# Mutational analysis of a nanobody designed against a Microbacterium sigma factor

## Starting design

The starting design is a 121-residue nanobody (VHH) modelled against a mostly helical surface of a Microbacterium sigma factor, whose sequence here may represent a single domain.

Target: MTTLAPSPRTGEDDPWAGASALLPRVARGDQLAFAELYDLTAGGMFGLLRGMVDDPLRAEKLLEDVFLDVWTRAASFPGRHGSVASWLYGIARRAAARVEPTGSLEDGSAVA

Starting nanobody: QVQLVESGGGLVQAGGSLRLSCAASGFTDSILEMRWYRQAPGKEREWVAAITARGGKPYYADSVKGRFTISRDNAKNTVYLQMNSLKPEDTAVYYCNVLALEGWGSLTKYWGQGTQVTVSA

Structure prediction before any mutation:
Amino acid sequence: MTTLAPSPRTGEDDPWAGASALLPRVARGDQLAFAELYDLTAGGMFGLLRGMVDDPLRAEKLLEDVFLDVWTRAASFPGRHGSVASWLYGIARRAAARVEPTGSLEDGSAVA
Amino acid sequence: QVQLVESGGGLVQAGGSLRLSCAASGFTDSILEMRWYRQAPGKEREWVAAITARGGKPYYADSVKGRFTISRDNAKNTVYLQMNSLKPEDTAVYYCNVLALEGWGSLTKYWGQGTQVTVSA
Repeated sequence: MTTLAPSPRTGEDDPWAGASALLPRVARGDQLAFAELYDLTAGGMFGLLRGMVDDPLRAEKLLEDVFLDVWTRAASFPGRHGSVASWLYGIARRAAARVEPTGSLEDGSAVA
Repeated sequence: QVQLVESGGGLVQAGGSLRLSCAASGFTDSILEMRWYRQAPGKEREWVAAITARGGKPYYADSVKGRFTISRDNAKNTVYLQMNSLKPEDTAVYYCNVLALEGWGSLTKYWGQGTQVTVSA
């Protein structure tokens, strides 16, 4: 799980390989395509988020936030030259940056 | 109407095994993932394991990896947690949880009532 990397040049274990074809269907509101995308990507995304925030419950909430963003933003997936993995990692990084690392401004608790 | 019913909890000695079950009903093609959580007295609830609904891909918290196995029986719409090499630290109420995609793109979590697991030294 933690060894997943964007745009691997190998062909043997690319969990994102089928995911780009799902994004246009997700953009049209296809719930089965969304469930397939979740199936392909959720474990790897959870592992990434666990590396970013430590706490599994926070990582779980972030995973849900990421997939809500995917559902709402699928039409903006760049397609042709963008990789699904890079796009999802970008969403994950933005979501994790909004979650306060202990003491950040969004939580406000560090200044007390 | 959605229901989750856990079973299989009990008292077991350290080193022993238990198998938890969670029967889900009232769901259709909206389920994304089935999960187990636990909560020990005085502690926050903690995620334990998950399995994706369509492809059945399991993943685990580090504290249980190698000892617990999550699995699913699609015909019965039931998820299982096989717990081996149990330790007193595994003592908790175990909760089944389902993540579902609802209309208008909302993600909803459904919770069971929990089943007690007690591991004696």

Numbering is sequential along each chain and follows no antibody convention. All structures are computed, and every effect on binding comes from a calculated interface score rather than a measurement.

In CDR1, binder L32 rests on target F34, A35 and Y38, binder E33 hydrogen bonds to target Y38, and binder R35 pairs with target E60 and E64. CDR2 gathers around target D39, while binder W47 and Y59 cover target F46. In CDR3, binder L99, L101 and L107 lie against a largely hydrophobic surface that includes target F34, Y38, F67, L68 and W71.

All mutations are in the binder. Each mutant is built on the incumbent, the best design so far, and compared with it.

## L32→Y/P58→L

With L32→Y/P58→L, predicted binding is much weaker, and the starting design remains the incumbent. Binder L32 originally packs against target F34, A35 and Y38, whereas P58 in CDR2 makes no consistent contact. The mutant cannot be placed on the target with confidence, so its contacts are unknown. Tyrosine may be too bulky for the leucine site, or losing proline may loosen CDR2.

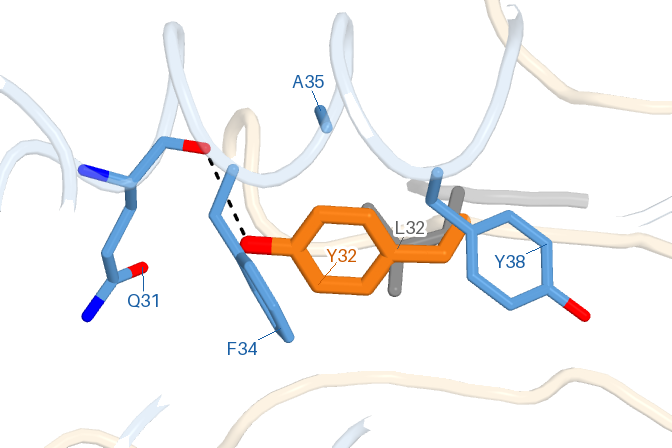
The L32→Y site with target Q31, F34, A35 and Y38, showing the old side chain in gray, the new one in orange and target residues in blue. Each close-up shows one of several predicted models, with close polar atoms joined by dashes; a bond that most other predictions lack is treated as absent in the text.

## E33→Y/R54→I

The E33→Y/R54→I mutant is far inferior by the score and is discarded. In the incumbent, binder E33 hydrogen bonds to target Y38, and R54 lies along target A35, E36 and D39, forming a salt bridge with E36. No reliable pose emerges for the mutant. Isoleucine cannot form that salt bridge, and tyrosine replaces a carboxylate with a large ring, so either change could be responsible.

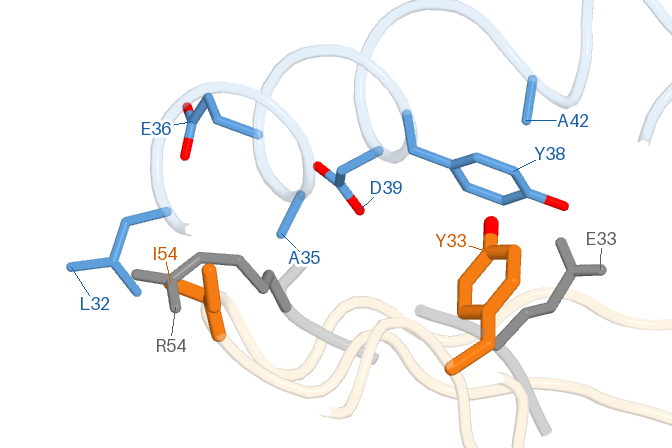
R54→I and E33→Y beside target L32, A35, E36, Y38, D39 and A42.

## K57→R/L107→M

K57→R/L107→M is predicted to bind better and becomes the incumbent. Binder K57 only packs against target D39, while arginine, with its broad guanidinium group, adds a salt bridge. In CDR3, methionine keeps the leucine's contacts with target E64, F67 and L68 and also reaches F34, plausibly because its unbranched chain is longer and more flexible.

Elsewhere, binder W104 gains contact with target W71, and an unfavorable approach of binder E44 to target D55 disappears, although R35 and Y37 lose some packing. The gain cannot be divided between the two mutations.

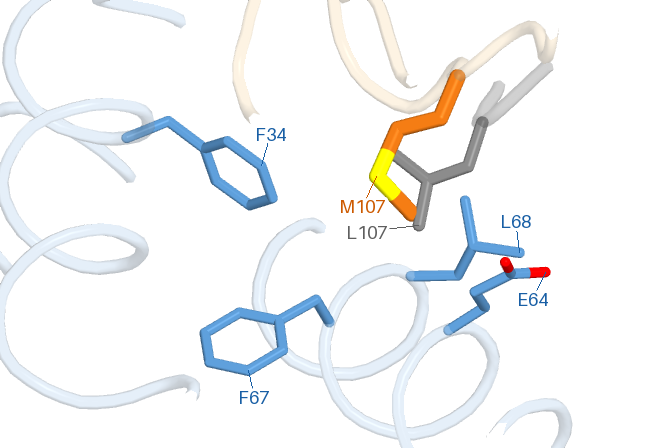
L107→M among target F34, E64, F67 and L68.

## L32→F/S106→E

Predicted affinity is much lower for L32→F/S106→E, which is not retained. Phenylalanine at binder position 32 still meets target F34 and Y38 but loses A35. Binder S106 only grazes target L68 and W71, and glutamate grazes L68 alone, while W104 loses its packing on W71. A flat ring may fit less closely than leucine, and a carboxylate beside this hydrophobic patch may add to the cost.

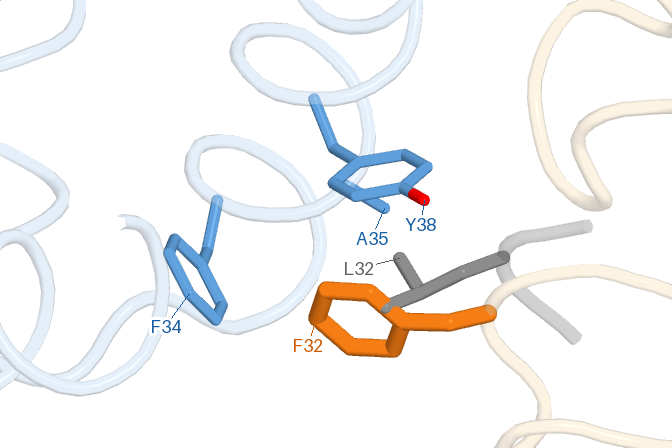
L32→F beside target F34, A35 and Y38.

## Y59→Q/G105→L

Y59→Q/G105→L leaves predicted binding essentially unchanged, and the incumbent stands. Binder Y59 covers target G43 and F46, whereas glutamine reaches only G43. Leucine at position 105 packs against target W71 and T72, where glycine made only glancing contact, and binder R35 regains packing on target E60. The loss and gains may cancel, or neither position may matter much.

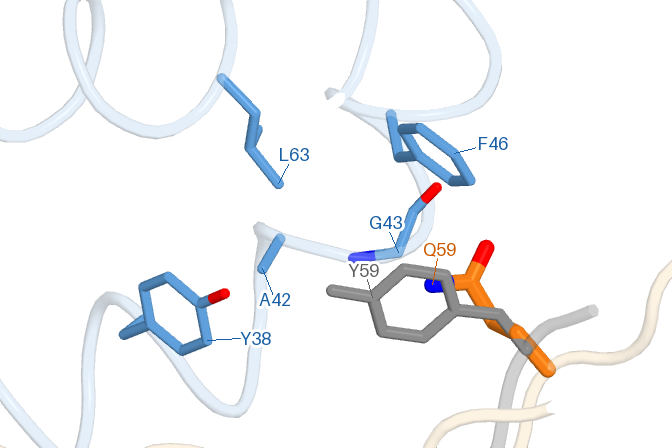
Y59→Q near target Y38, A42, G43, F46 and L63.

## E33→N/G105→D

By the model, E33→N/G105→D is far less likely to bind, and it is set aside. Asparagine at binder position 33, shorter than glutamate and uncharged, still touches target Y38 but loses the hydrogen bond. Aspartate at 105, like glycine, hardly engages target L68 and W71.

The salt bridge from binder R35 to target E64 is also lost, as is packing of binder T52 on target Y38 and of binder Y59 on target F46. This pattern suggests that E33 helps to seat its neighbors, although the added acid in CDR3 may contribute.

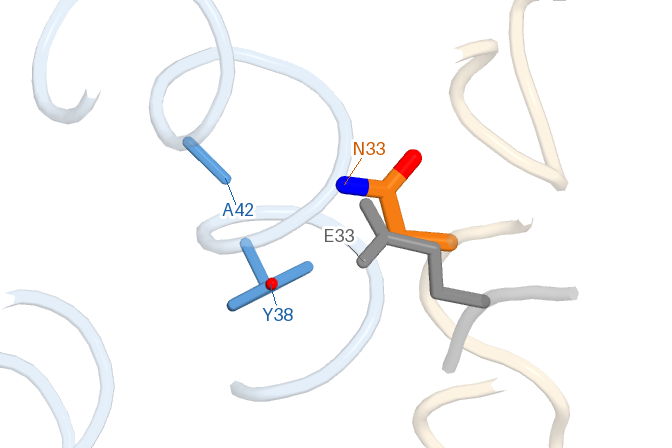
E33→N with target Y38 and A42.

## R57→Y/L99→D

R57→Y/L99→D has a far lower predicted affinity and is dropped. In the incumbent, binder R57 forms a salt bridge with target D39, and L99 packs on target Y38. The model finds no dependable placement for the mutant. Tyrosine cannot supply the ion pair, and aspartate would put a charge at a hydrophobic contact on an already acidic face, so both changes are plausible liabilities.

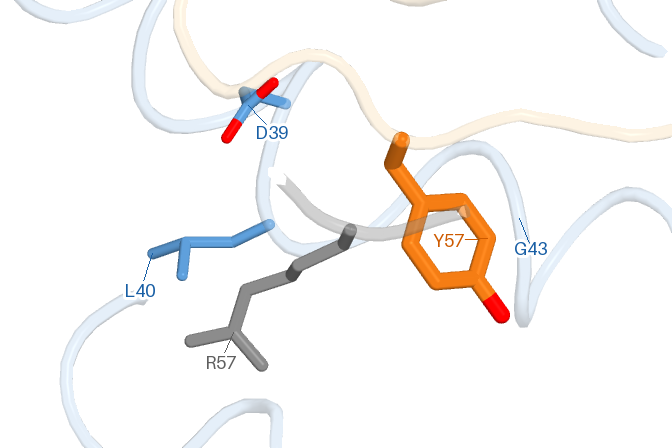
R57→Y near target D39, L40 and G43.

## G105→W/M107→K

G105→W/M107→K is inferior by the score, leaving the incumbent in place. Tryptophan packs on target L68 and W71, which glycine only brushed. Lysine, however, gives up the methionine's contacts with target F34, E64, F67 and L68 and forms a salt bridge with target D65. Binder W104 moves from target W71 to Y38 and E64, indicating a rearrangement. The new ion pair probably does not repay the lost hydrophobic packing.

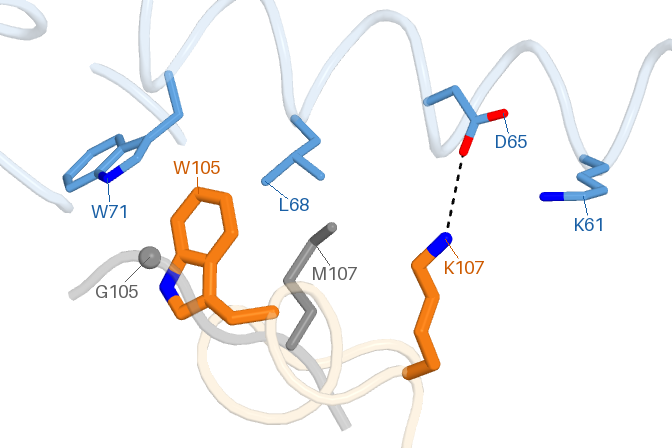
M107→K and G105→W with target K61, D65, L68 and W71, the old binder overlaid on the new pose.

## L32→W/S106→V

L32→W/S106→V is predicted to bind much worse and is not kept. Tryptophan touches the same target residues as leucine, F34, A35 and Y38. Valine loses the serine's marginal contacts, and binder T52 comes away from target Y38. These modest differences do not explain so large a fall. Still, tyrosine, phenylalanine and tryptophan at binder position 32 all accompany large losses, each with a different second mutation, which suggests that the site suits leucine better than a ring.

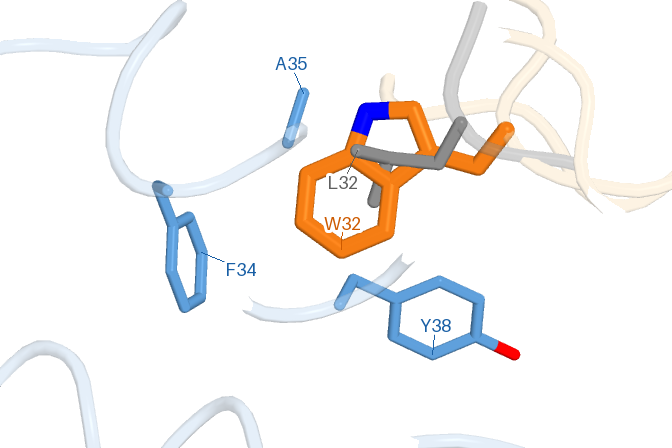
L32→W against target F34, A35 and Y38.

## E33→K/G105→Y

For E33→K/G105→Y, predicted binding is far weaker, so the incumbent is unchanged. Lysine preserves the glutamate's hydrogen bond and packing with target Y38 and adds a salt bridge to target E60. Tyrosine at 105 gains packing on target W71 and T72, and the backbone of binder G103 bonds to target Q31. In exchange, binder Y37 loses its hold on target E60, and W104 leaves target W71.

Lysine may compete with Y37 for E60 or repel the nearby binder R35. Evidently a hydrogen bond to target Y38 does not by itself secure a favorable prediction.

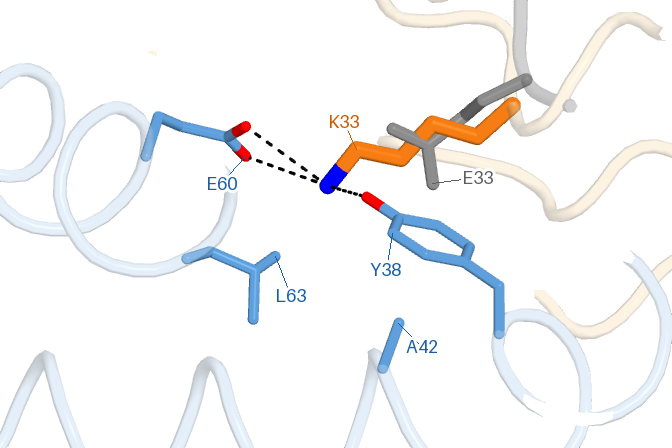
E33→K with target Y38, A42, E60 and L63.

## R35→F/R54→L

The model rates R35→F/R54→L as less likely to bind, and it is discarded. Phenylalanine packs on target E60 but cannot reproduce the salt bridges of binder R35 to target E60 and E64. Leucine keeps the packing of R54 on target A35, E36 and D39 and adds a backbone hydrogen bond to D39, yet forfeits the salt bridge with E36. Binder T52 and R57 also lose some packing. Removing positive charges from this acidic surface is the likeliest cause.

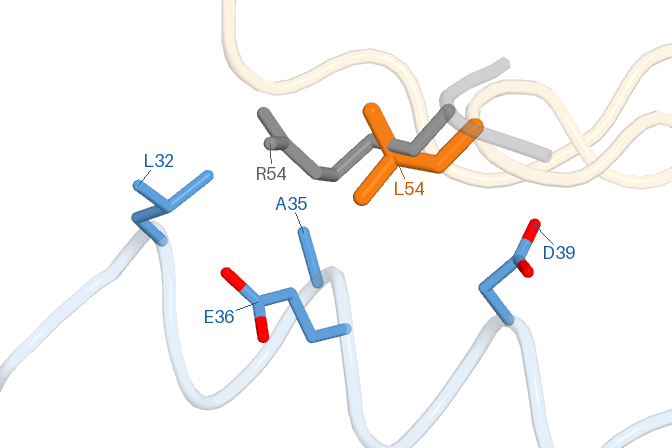
R54→L alongside target L32, A35, E36 and D39.

## S30→V/G105→R

Predicted affinity is higher with S30→V/G105→R, making this mutant the incumbent. Binder S30 has no stable contact, whereas valine lightly touches target Q31, L32 and A35. Arginine turns the glancing contact of G105 into packing on target W71, and the backbone of binder G103 gains a hydrogen bond to target Q31.

Arginine can lay its long chain and flat cationic head against an indole ring, which may help here. Leucine, tryptophan and tyrosine also reach W71 without improving their mutants, however, so that contact alone cannot be credited.

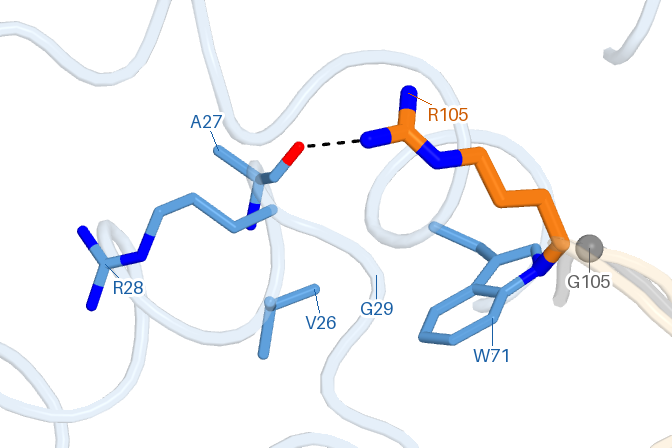
G105→R near target V26, A27, R28, G29 and W71.

## L101→A/T108→S

L101→A/T108→S is superior by the score and is carried forward. Binder L101 packs on target Q31 and F34, and alanine retains only Q31. Binder T108 has no regular partner, while serine just reaches target L105 and E106 in the C-terminal strand. The clearest gains are in CDR1, where binder D29 now packs against and hydrogen bonds to target Q31, and the V30 backbone bonds to the same residue. Smaller side chains may let the loops settle closer to the target, though neither mutation is tested alone.

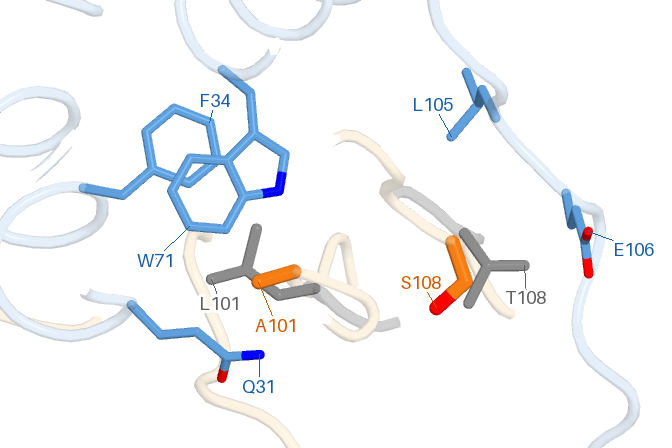
L101→A and T108→S with target Q31, F34, W71, L105 and E106.

## R57→Y/S106→I

R57→Y/S106→I is predicted to bind worse and is not adopted. Tyrosine abandons the arginine's salt bridge and packing with target D39 and lies against target G43. Binder residue 106 keeps its backbone hydrogen bond to target W71 as either serine or isoleucine. Binder W47 and A101 gain packing, but D29 and V30 loosen their hold on target Q31. Both mutants carrying R57→Y fall behind, consistent with a preference for positive charge opposite target D39.

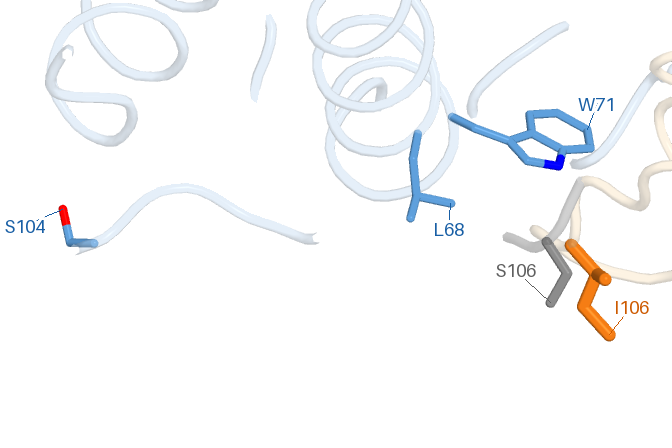
S106→I near target L68, W71 and S104.

## R35→Y/Y59→F

Predicted binding is much weaker for R35→Y/Y59→F, and the incumbent stays. Binder position 35 exchanges a salt bridge with target E64 for a hydrogen bond to target Y38. At position 59, phenylalanine touches target G43 instead of F46. Binder W104 loses target A27, while K109 gains a salt bridge with target E60. Because the earlier Y59→Q mutant loses F46 contact with no net penalty, the missing arginine is the stronger suspect, though the contacts leave the size of the fall unexplained.

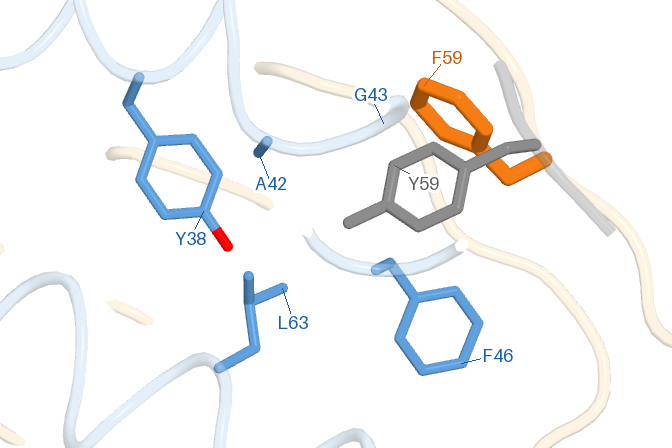
Y59→F near target Y38, A42, G43, F46 and L63.

## L99→W/E102→G

With L99→W/E102→G, predicted affinity is lower, and the mutant is dropped. Tryptophan extends the leucine's packing on target Y38 to E64. Glycine removes the close approach of binder E102 to the like-charged target E106 and makes a backbone hydrogen bond to target Q31. Both look favorable locally, but binder G103 loses its own bond to Q31, W104 leaves target W71, and R54 loses packing on target E36. Added bulk or flexibility may displace the tip of CDR3.

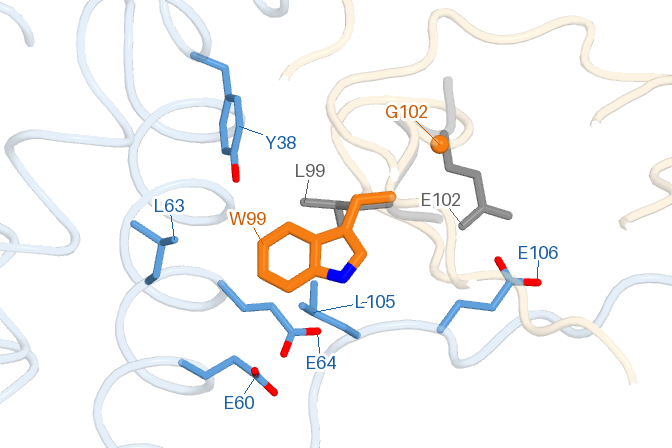
L99→W and E102→G with target Y38, E60, L63, E64, L105 and E106.

## S108→G/Y110→W

S108→G/Y110→W is about equal to the incumbent by the score and does not replace it. Glycine loses the serine's faint contact with target L105 and E106, and tryptophan loses the tyrosine's packing on target G108 and S109. These side-chain contacts with the target's tail therefore appear to contribute little.

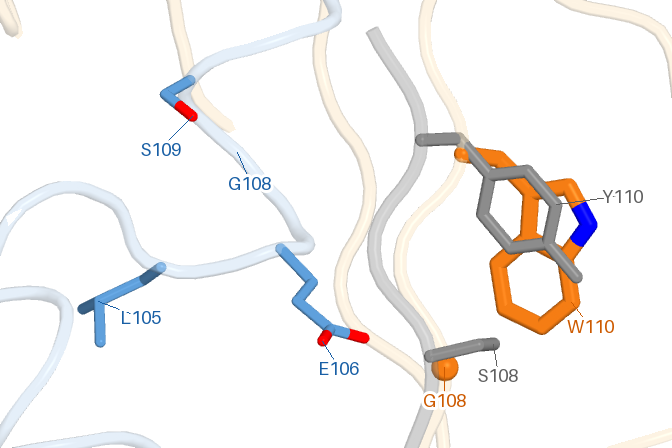
Y110→W and S108→G beside target L105, E106, G108 and S109.

## V30→P/M107→L

V30→P/M107→L is less likely to bind, by the model, and is set aside. Proline, which has no amide hydrogen, still touches target Q31 but loses the valine's backbone bond to it and the packing on target L32. Leucine keeps target F34, E64 and L68, but lacks the methionine's packing on target F67 and L105 and its backbone pairing with target S104 and E106. Other contacts shift in both directions. The result agrees with the earlier gain on introducing methionine, although proline may share the cost.

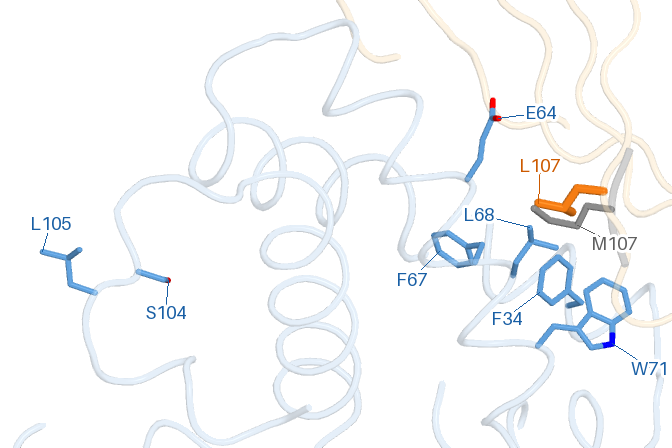
M107→L among target F34, E64, F67, L68, W71, S104 and L105.

## R35→Y/Y110→W

R35→Y/Y110→W gives weaker predicted binding, and the incumbent is retained. Tyrosine at binder position 35 packs on target E60 in place of the arginine's salt bridge to target E64. Tryptophan again loses target G108 and S109, and binder Y59 comes off target F46. Since Y110→W is tolerated alongside S108→G, the loss most likely stems from R35→Y.

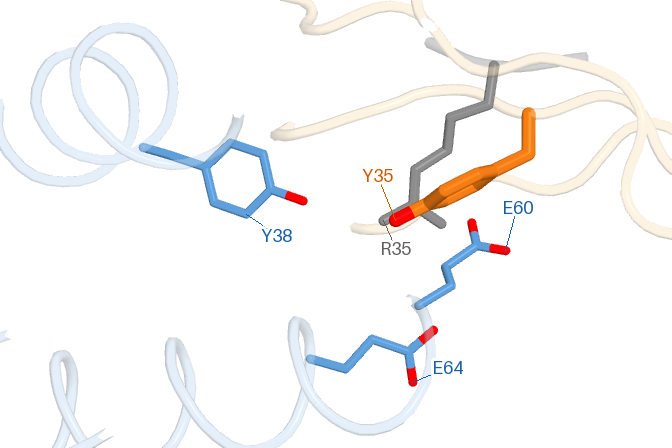
R35→Y with target Y38, E60 and E64.

## Final design

The best design overall carries S30→V/K57→R/L101→A/G105→R/L107→M/T108→S. It is predicted to bind far better than the starting nanobody, and its interface is modelled with confidence. Beyond the helical surface, it engages the target's tail through backbone pairing of binder M107 with target S104 and E106, binder K109 with target E106 and G108, and binder V2 with target V111.

Final nanobody: QVQLVESGGGLVQAGGSLRLSCAASGFTDVILEMRWYRQAPGKEREWVAAITARGGRPYYADSVKGRFTISRDNAKNTVYLQMNSLKPEDTAVYYCNVLAAEGWRSMSKYWGQGTQVTVSA

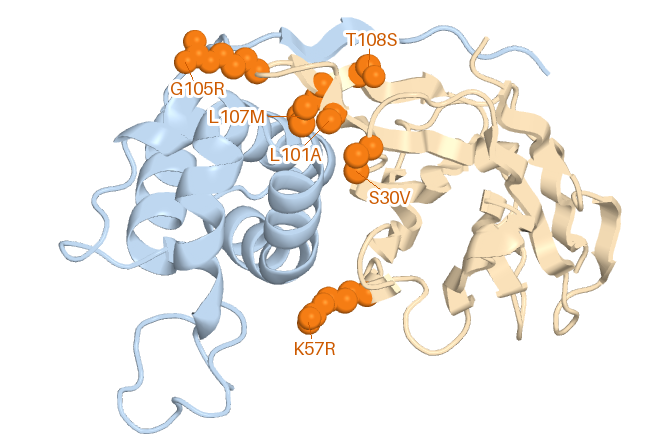
The final complex, with the target in pale blue, the binder in pale orange and side chains that differ from the start as orange spheres.

## What the target favors

The predictions favor positive charge opposite the target's acidic residues: binder R35 and K109 at target E64, binder R54 at target E36, and binder R57 at target D39. Around target F34, Y38, F67 and L68, they favor aliphatic side chains, with leucine at binder positions 32 and 99 and methionine at 107. Glutamate at binder position 33, bonded to target Y38, is preferred to every alternative tried.

Target Q31 is best served by hydrogen bonds from binder D29 and the backbones of V30 and G103, with a small residue at 101. Binder W104 and R105 suit the edge around target W71 and T72, while positions 108 and 110 appear more tolerant.

Because the mutations come in pairs, these assignments are inferences. The predictions argue against aromatic rings at binder positions 32 and 35, hydrophobic replacements for the arginines that face acids, acidic residues at 99, 105 or 106, and lysine at 107. Extra bulk or a new salt bridge is not favored when it displaces neighboring contacts.